Designing a minibinder against a Nitrospirota response regulator

Our target was a response regulator from Nitrospirota, or possibly one domain of it. The site was a largely nonpolar surface, formed by a helix near the start of the chain, another near its end, and the adjoining loops.

Here is the target sequence: MKKILIADDEVPIRLLIHSTLESEEYHIIESENGPDTVAKCLEERPDLLILDLMMPGISGEEVCKKVRSDLRTKAIPIIILTGRGKLSENEAKSFDANVYLTKPFSPLELLDCVSKILTRKK

We began with this 64-residue minibinder: SKRKEKRVEKLRRIIERLRKWRRKIYREFLEKGKGSPEEIRQHDRMFELIDDIIDELEELIKEL

Predicted structure:
């Protein structure tokens, strides 16, 4: 069973993502802020992080950098959700994320991306 | 096709869950009494977000 951490401060978005990914194959954990997200990556060692860049406090950008800088968590695949178009080229270079999705995103697209990441990790 | 029908069905189930959650939260907000003006605005923004999500899912179903 694969463990997926969903990090977004907006309850409707987390409910959308949770409902999209509901499956016997996935165990879903949720976080609503940056510091909690970093803590849960270390504690739970999820197989995938779905990360909103627009969280209050530590931004999603800072969360991504912290996850990538720690040997215990740097290999965790990351899907970034953004409420704006594409990231600037400078922002994209500062991340090491696997996939970027723009909100509002297609649940079907998210489901396909998650499946590809979790089956190709072998 | 069968794959298309399963995708539409999944999207409709997601919409149903979002609508149920919206009704529950709205009822709880009314029963609690309205909060401060800021709390009211926060609830309004949240309801607008969930309604936008539902609208977009309904549009996605039309495209399938």
């Amino acid at each position: 069973m694969k463990k997926i951490l969903i990090a977004d401060d907006e309850v409707p978005i987390r409910l959308l993502i949770h409902s999209t990914l509901e499956s016997e194959e996935y165990h879903i954990i949720e976080s609503e802020n940056g510091p909690d997200t970093v803590a849960k990556c270390l504690e739970e060692r999820p197989d995938l992080l779905i990360l909103d860049l627009m969280m209050p406090g530590i931004s999603g950008e800072e969360v991504c950098k912290k996850v990538r800088s720690d040997l215990r968590t740097k290999a965790i695949p990351i899907i970034i959700l953004t409420g704006r178009g594409k990231l600037s080229e400078n922002e994209a270079k500062s991340f090491d994320a696997n996939v970027y999705l723009t909100k509002p995103f297609s649940p079907l697209e998210l489901l396909d991306c998650v499946s590809k990441i979790l089956t190709r990790k072998k | 096709s069968k794959r298309k029908e399963k995708r539409v069905e999944k999207l409709r189930r997601i919409i149903e869950r979002l609508r149920k959650w919206r009704r529950k939260i709205y009822r709880e907000f009314l029963e609690k009494g309205k909060g401060s003006p800021e709390e009211i605005r926060q609830h309004d923004r949240m309801f607008e977000l969930i309604d936008d999500i539902i609208d977009e899912l309904e549009e996605l179903i039309k495209e399938l």

Every structure you will meet here, and every gain, loss or lack of change, was estimated by computation rather than measured.

Let's get our bearings. The binder laid two helices across the site. Its first ran from target Leu108, past Thr20 and Ser19, to Leu15 and Val11. Its second came back over target Pro12, Ile13 and Leu16 toward Pro104 and Pro107. A script chose the substitutions, and each variant was built on the running best and compared with it. Only improvements were carried forward.

Variant 1. L49F+L57F was predicted to be strongly deleterious. On the binder's second helix, Leu49 had rested against target Glu10, Pro12 and Ile13, and Leu57 against target Pro107. With phenylalanine at both positions, the binder could not be placed reliably. Perhaps the rigid rings were too bulky, but we cannot tell which mattered more.

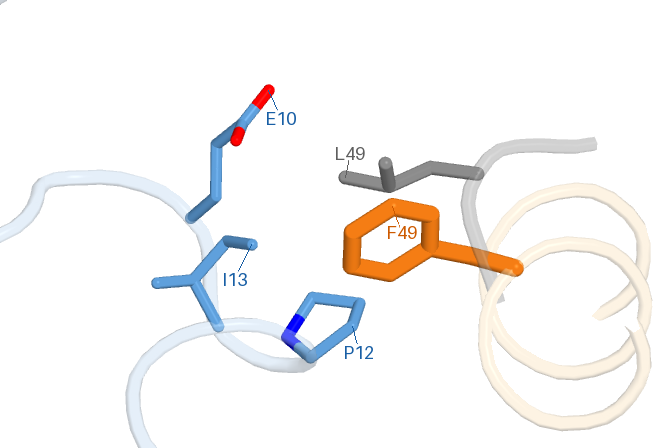
L49F is shown beside target Glu10, Pro12 and Ile13, with the old side chain gray, the new one orange and the target residues blue. Each close-up shows one of several predicted models, with close polar atoms joined by dashes; the text goes by what most predictions agree on, which may be fewer bonds.

Variant 2. For E56F+L60E, the predicted effect was positive, and this became the running best. On the second helix, Glu56 had touched only target Pro104, whereas Phe56 also reached Phe105. Leu60 had merely grazed the target, whereas Glu60 hydrogen-bonded to its Ser106. A ring on a nonpolar loop and a carboxylate beside a hydroxyl both made chemical sense, though this pair alone could not apportion the credit.

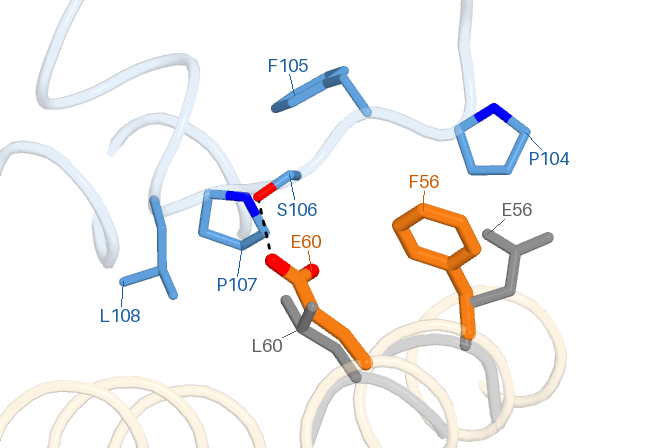
E56F+L60E is shown with the target stretch from Pro104 to Leu108.

Variant 3. F56V was predicted to weaken binding. Valine kept the contact with target Pro104 but fell short of Phe105, and the binder's terminal Leu64 came away from target Leu108. Since valine is also hydrophobic, this suggested that the reach and broad face of the ring were useful.

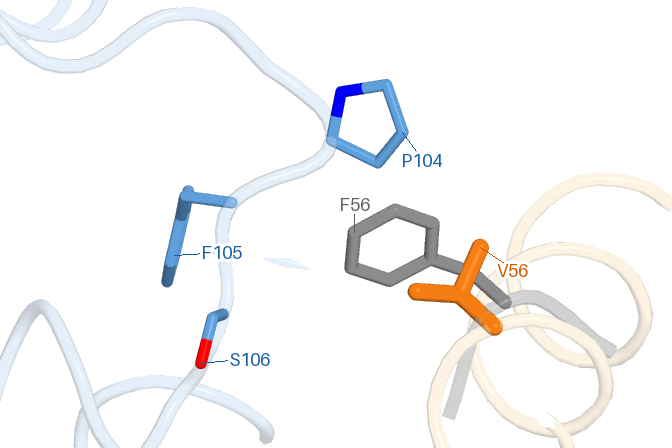
F56V appears next to target Pro104, Phe105 and Ser106.

Variant 4. With E60Y, the design was predicted to bind more weakly. Tyrosine preserved the hydrogen bond to target Ser106 and added contact with target Leu108, while binder Lys10 picked up target Leu111. Notice that the design gained contacts and still fared worse, so they did not explain the result.

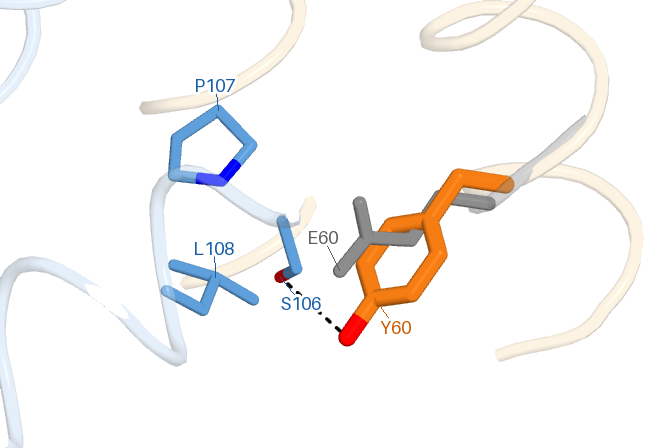
E60Y is drawn with target Ser106, Pro107 and Leu108.

Variant 5. The predicted effect of L49A was negative. Leucine had spanned target Glu10, Pro12 and Ile13, but alanine's methyl group reached only Pro12. The shorter side chain probably left part of that surface uncovered.

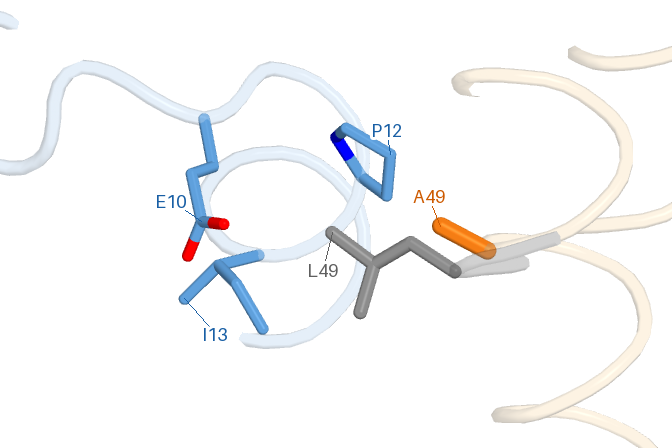
L49A is shown against target Glu10, Pro12 and Ile13.

Variant 6. I50V+E60N was predicted to be neutral, so it was not kept. On the second helix, Val50 sat on target Pro12 as isoleucine had. Asn60 lost the hydrogen bond to target Ser106, while binder Phe56 gained contact with that serine, Leu57 with target Leu16, and Lys10 with target Leu111. Either the bond was worth little, or the other changes made up for it.

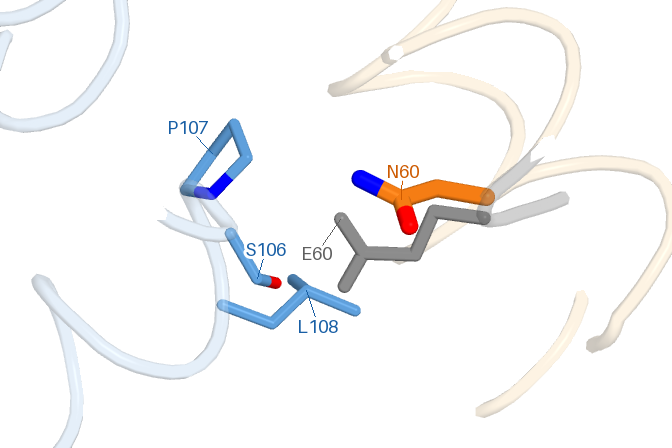
E60N appears with target Ser106, Pro107 and Leu108.

Variant 7. I14S, on the first helix, was predicted to be deleterious. Isoleucine had lain against target Ser19, Thr20 and Pro107, bridging the two parts of the site. Serine offered just a hydrogen bond to Ser19, and several contacts shifted elsewhere. The new bond apparently did not repay the lost nonpolar packing.

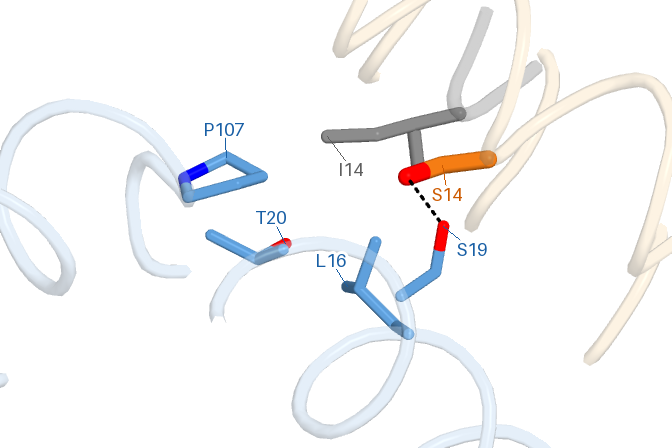
I14S is shown among target Leu16, Ser19, Thr20 and Pro107.

Variant 8. L57S was predicted to weaken binding greatly. Leucine had pressed against target Pro107, which serine hardly reached. Binder Leu64 also lost target Leu108, and new contacts from binder Phe56 and Glu60 did not rescue the design. A small polar group was probably a poor partner for the proline's hydrocarbon ring.

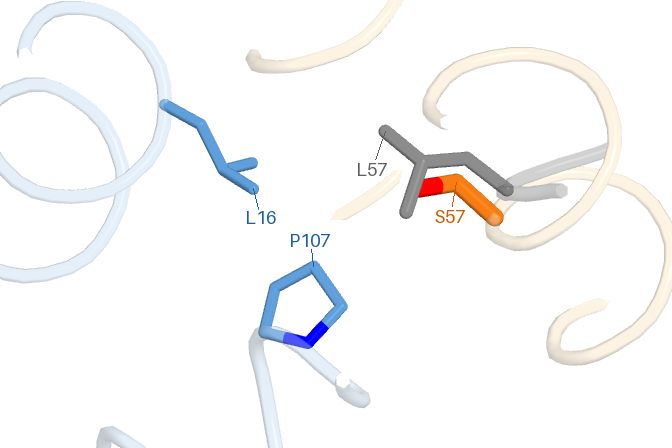
L57S is drawn beside target Leu16 and Pro107.

Variant 9. L49M+E60I left predicted binding about the same, and the running best stood. Methionine, flexible and close to leucine in size, covered the same target Glu10, Pro12 and Ile13. Ile60 touched target Ser106 without a hydrogen bond, again hinting that this bond was dispensable.

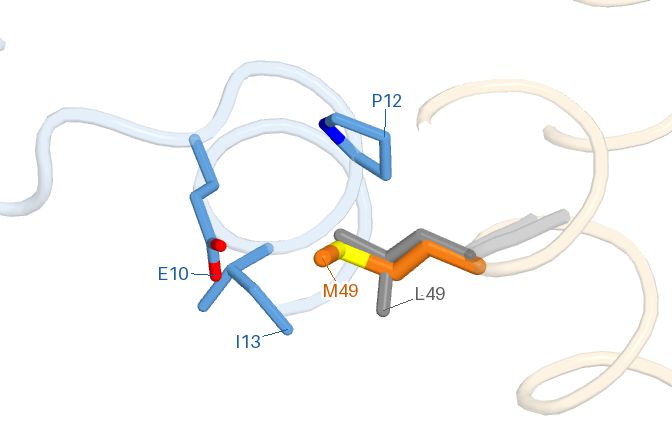
L49M appears alongside target Glu10, Pro12 and Ile13.

Variant 10. W21F was predicted to strengthen binding, and it joined Phe56 and Glu60 in the running best. On the first helix, phenylalanine met target Val11 and Leu15 just as tryptophan had, while binder Lys10 gained target Leu111. The smaller ring may have fitted this nonpolar patch more comfortably, although its contacts showed no clear cause.

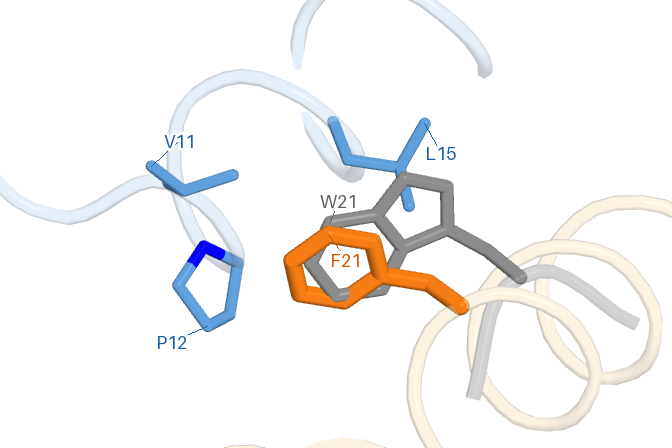
W21F is shown with target Val11, Pro12 and Leu15.

Variant 11. L11G had a large negative predicted effect. From the first helix, Leu11 had covered target Pro107 and Leu108, whereas glycine made no lasting contact. Binder Leu64 lost Leu108 too, although binder Arg17 gained a hydrogen bond to target Ser19. Lost packing was a likely cause, and glycine may also have loosened the helix.

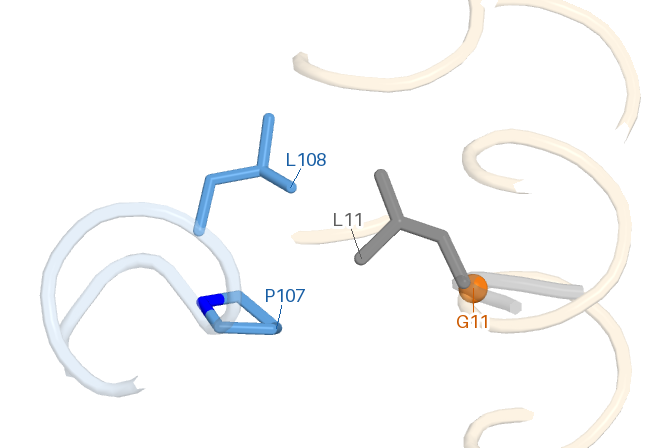
L11G is drawn near target Pro107 and Leu108.

Variant 12. I53T+E60K was predicted to bind more weakly. On the second helix, Ile53 had touched target Pro12 and Leu16, but the smaller, more polar threonine kept only Leu16. Lys60 gave up target Ser106 altogether. Because earlier variants had tolerated losing that hydrogen bond, we might suspect Thr53, but neither substitution was tested alone.

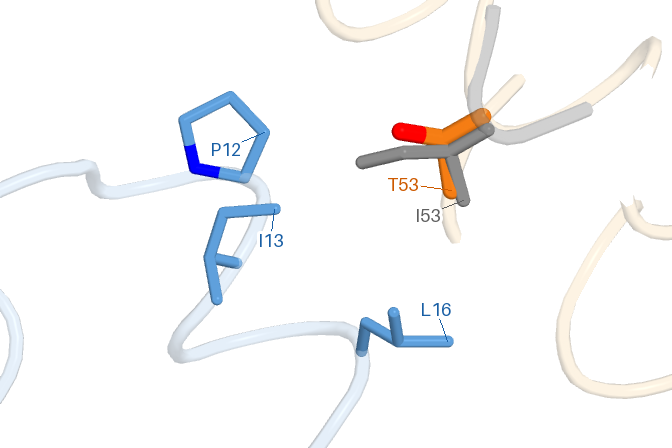
I53T appears with target Pro12, Ile13 and Leu16.

Variant 13. For K10E+F56L, the predicted effect was strongly negative. On the first helix, Lys10 had hydrogen-bonded to the backbone of target Thr20 and leaned on Leu111. Glutamate, unable to donate such a bond, made no stable contact. Leu56 kept target Pro104 and Phe105 but lost Ser106, and binder Leu11 and Leu64 both left target Leu108. New polar contacts from binder Arg13 and Arg17 did not compensate. Either substitution could have contributed.

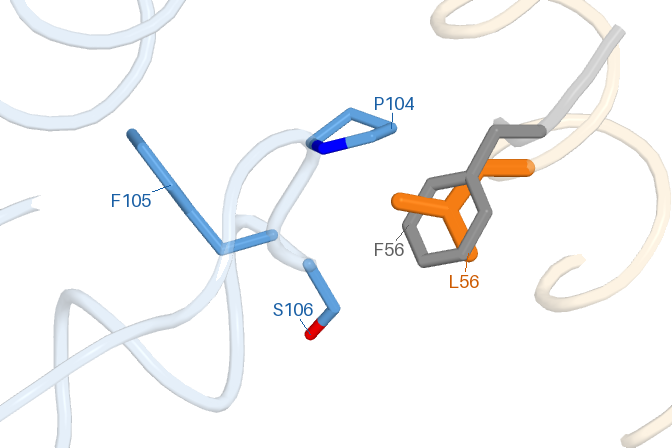
F56L is shown beside target Pro104, Phe105 and Ser106.

Variant 14. L57Q+L64N was predicted to be deleterious. Gln57 still reached target Pro107, but Asn64 let go of target Leu108, and binder Ile14 lost Pro107. Both substitutions put polar amides where leucines had met nonpolar surface, a plausible cost that we cannot divide between them.

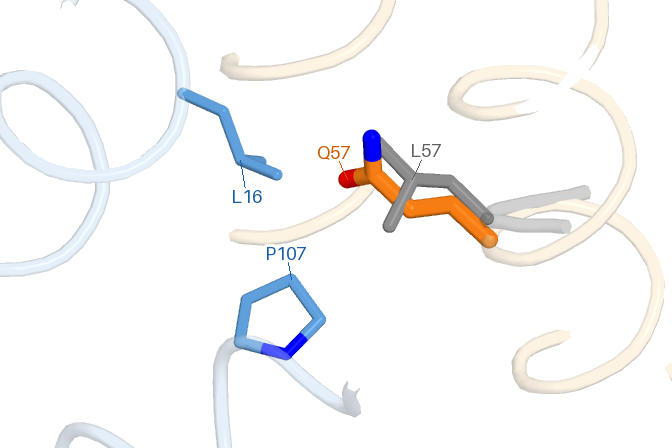
L57Q is drawn with target Leu16 and Pro107.

Variant 15. I14Y+R17Y was predicted to weaken binding sharply. Ile14 had nestled among target Ser19, Thr20 and Pro107, and Arg17, one turn along, had formed a salt bridge with target Glu22. The variant gave no dependable bound structure, so crowding at position 14 and the lost charge at 17 both remained possible explanations.

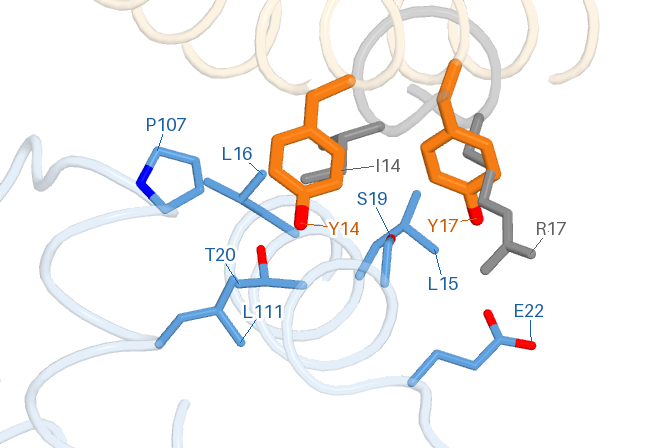
I14Y+R17Y appears with nearby target residues, including Ser19, Thr20, Glu22 and Pro107.

Variant 16. With F21W+F56I, the design was predicted to bind far more weakly. Trp21 added target Pro12 to Val11 and Leu15, yet it undid an earlier improvement. Ile56 kept only target Pro104, and binder Leu64 lost target Leu108, echoing what we saw with Val56. Both substitutions probably played a part.

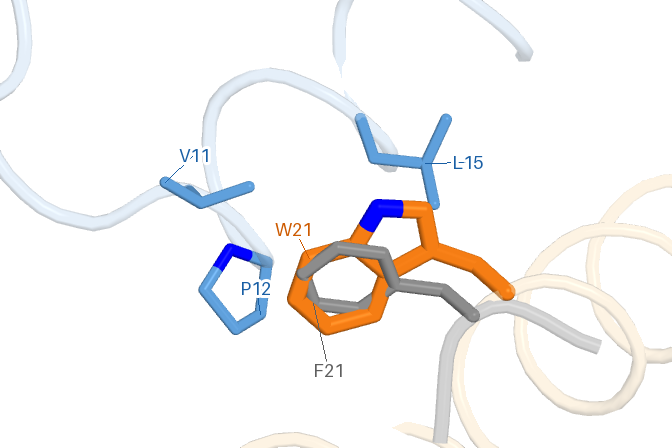
F21W is shown next to target Val11, Pro12 and Leu15.

Variant 17. L11V+I14F was predicted to be highly deleterious. Binder Leu11 and Ile14 had shared target Pro107, and after the change no trustworthy arrangement of the complex emerged. Valine may have been too short, or phenylalanine too large. Evidently, shrinking one neighbor did not balance enlarging the other.

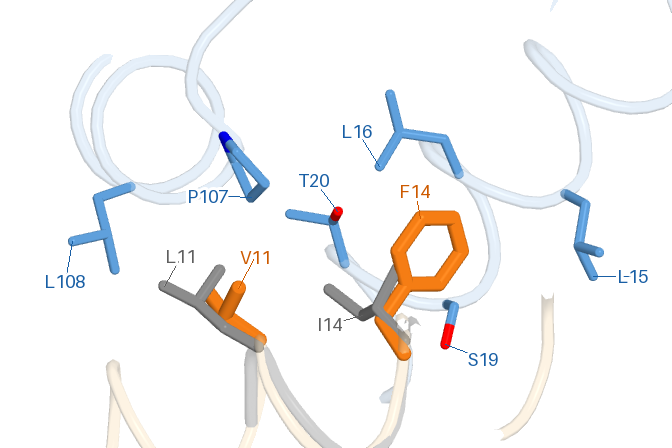
L11V+I14F is drawn among target residues including Ser19, Thr20, Pro107 and Leu108.

Variant 18. R12E was predicted to be neutral and was not carried forward. Neither arginine nor glutamate at this first-helix position made persistent contact with the target, which was presumably why even a charge reversal mattered so little.

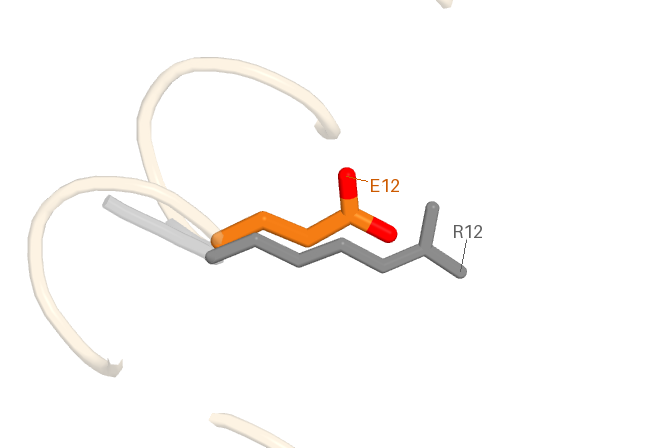
R12E is shown with no target residue close enough to be drawn.

Variant 19. The predicted effect of L49Y+E60N was large and negative. Tyr49 touched target Glu10, Pro12 and Ile13 as leucine had, while Asn60 lost the hydrogen bond and only brushed target Ser106. Asn60 had been tolerated in variant 6, so suspicion fell on the bulky tyrosine, although its contacts did not reveal the problem.

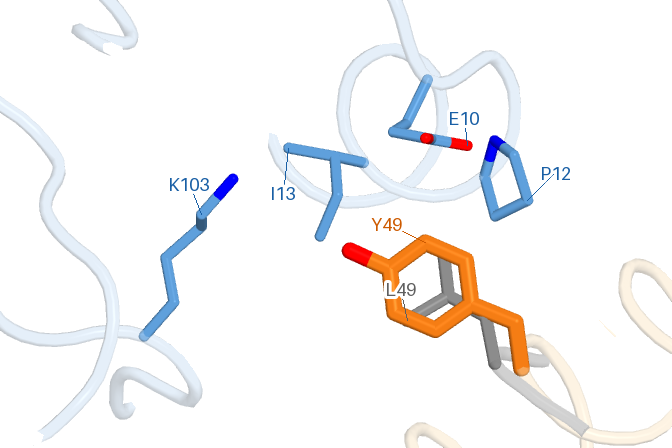
L49Y appears with target Glu10, Pro12, Ile13 and Lys103.

That left variant 10 as the best design overall, carrying W21F+E56F+L60E. It was predicted to bind more tightly than the starting design, and its interface was modelled with confidence.

Here is its sequence: SKRKEKRVEKLRRIIERLRKFRRKIYREFLEKGKGSPEEIRQHDRMFELIDDIIDFLEEEIKEL

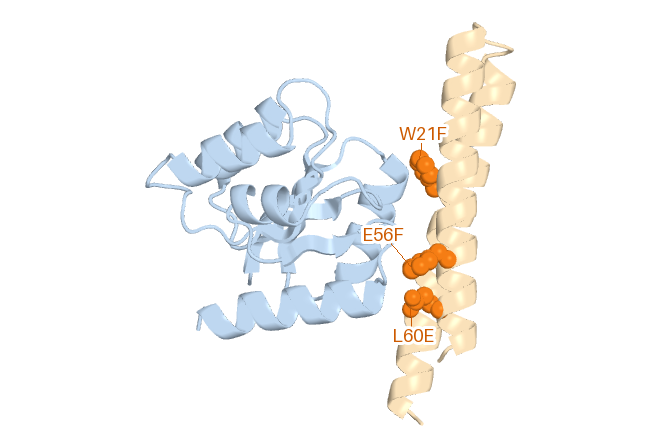
The whole final complex is shown with the target pale blue, the binder pale orange and the side chains of W21F+E56F+L60E as orange spheres.

So what did this target want from a binder? The predictions favored a core of medium-sized aliphatic side chains: binder Leu11, Ile14 and Leu57 around target Pro107, with leucine or perhaps methionine at 49, and probably isoleucine at 53, over target Pro12. They favored phenylalanine at binder position 21, against target Val11 and Leu15, and at 56, against target Pro104 and Phe105.

Around that core, the best design paired binder Lys10 with target Thr20, Arg17 with Glu22, and Leu64 with Leu108, though none of these was tested alone. Binder Glu60 suited target Ser106, but asparagine and isoleucine were each tolerated there in a paired substitution.

The predictions argued against small or polar residues in the core, shorter branched side chains at 56, and tyrosine at 60. They also disfavored every variant with an aromatic ring at 14, 49 or 57, although each of those carried a second substitution. On this surface, matching the size and shape of a side chain to its position appeared to matter more than simply adding contacts.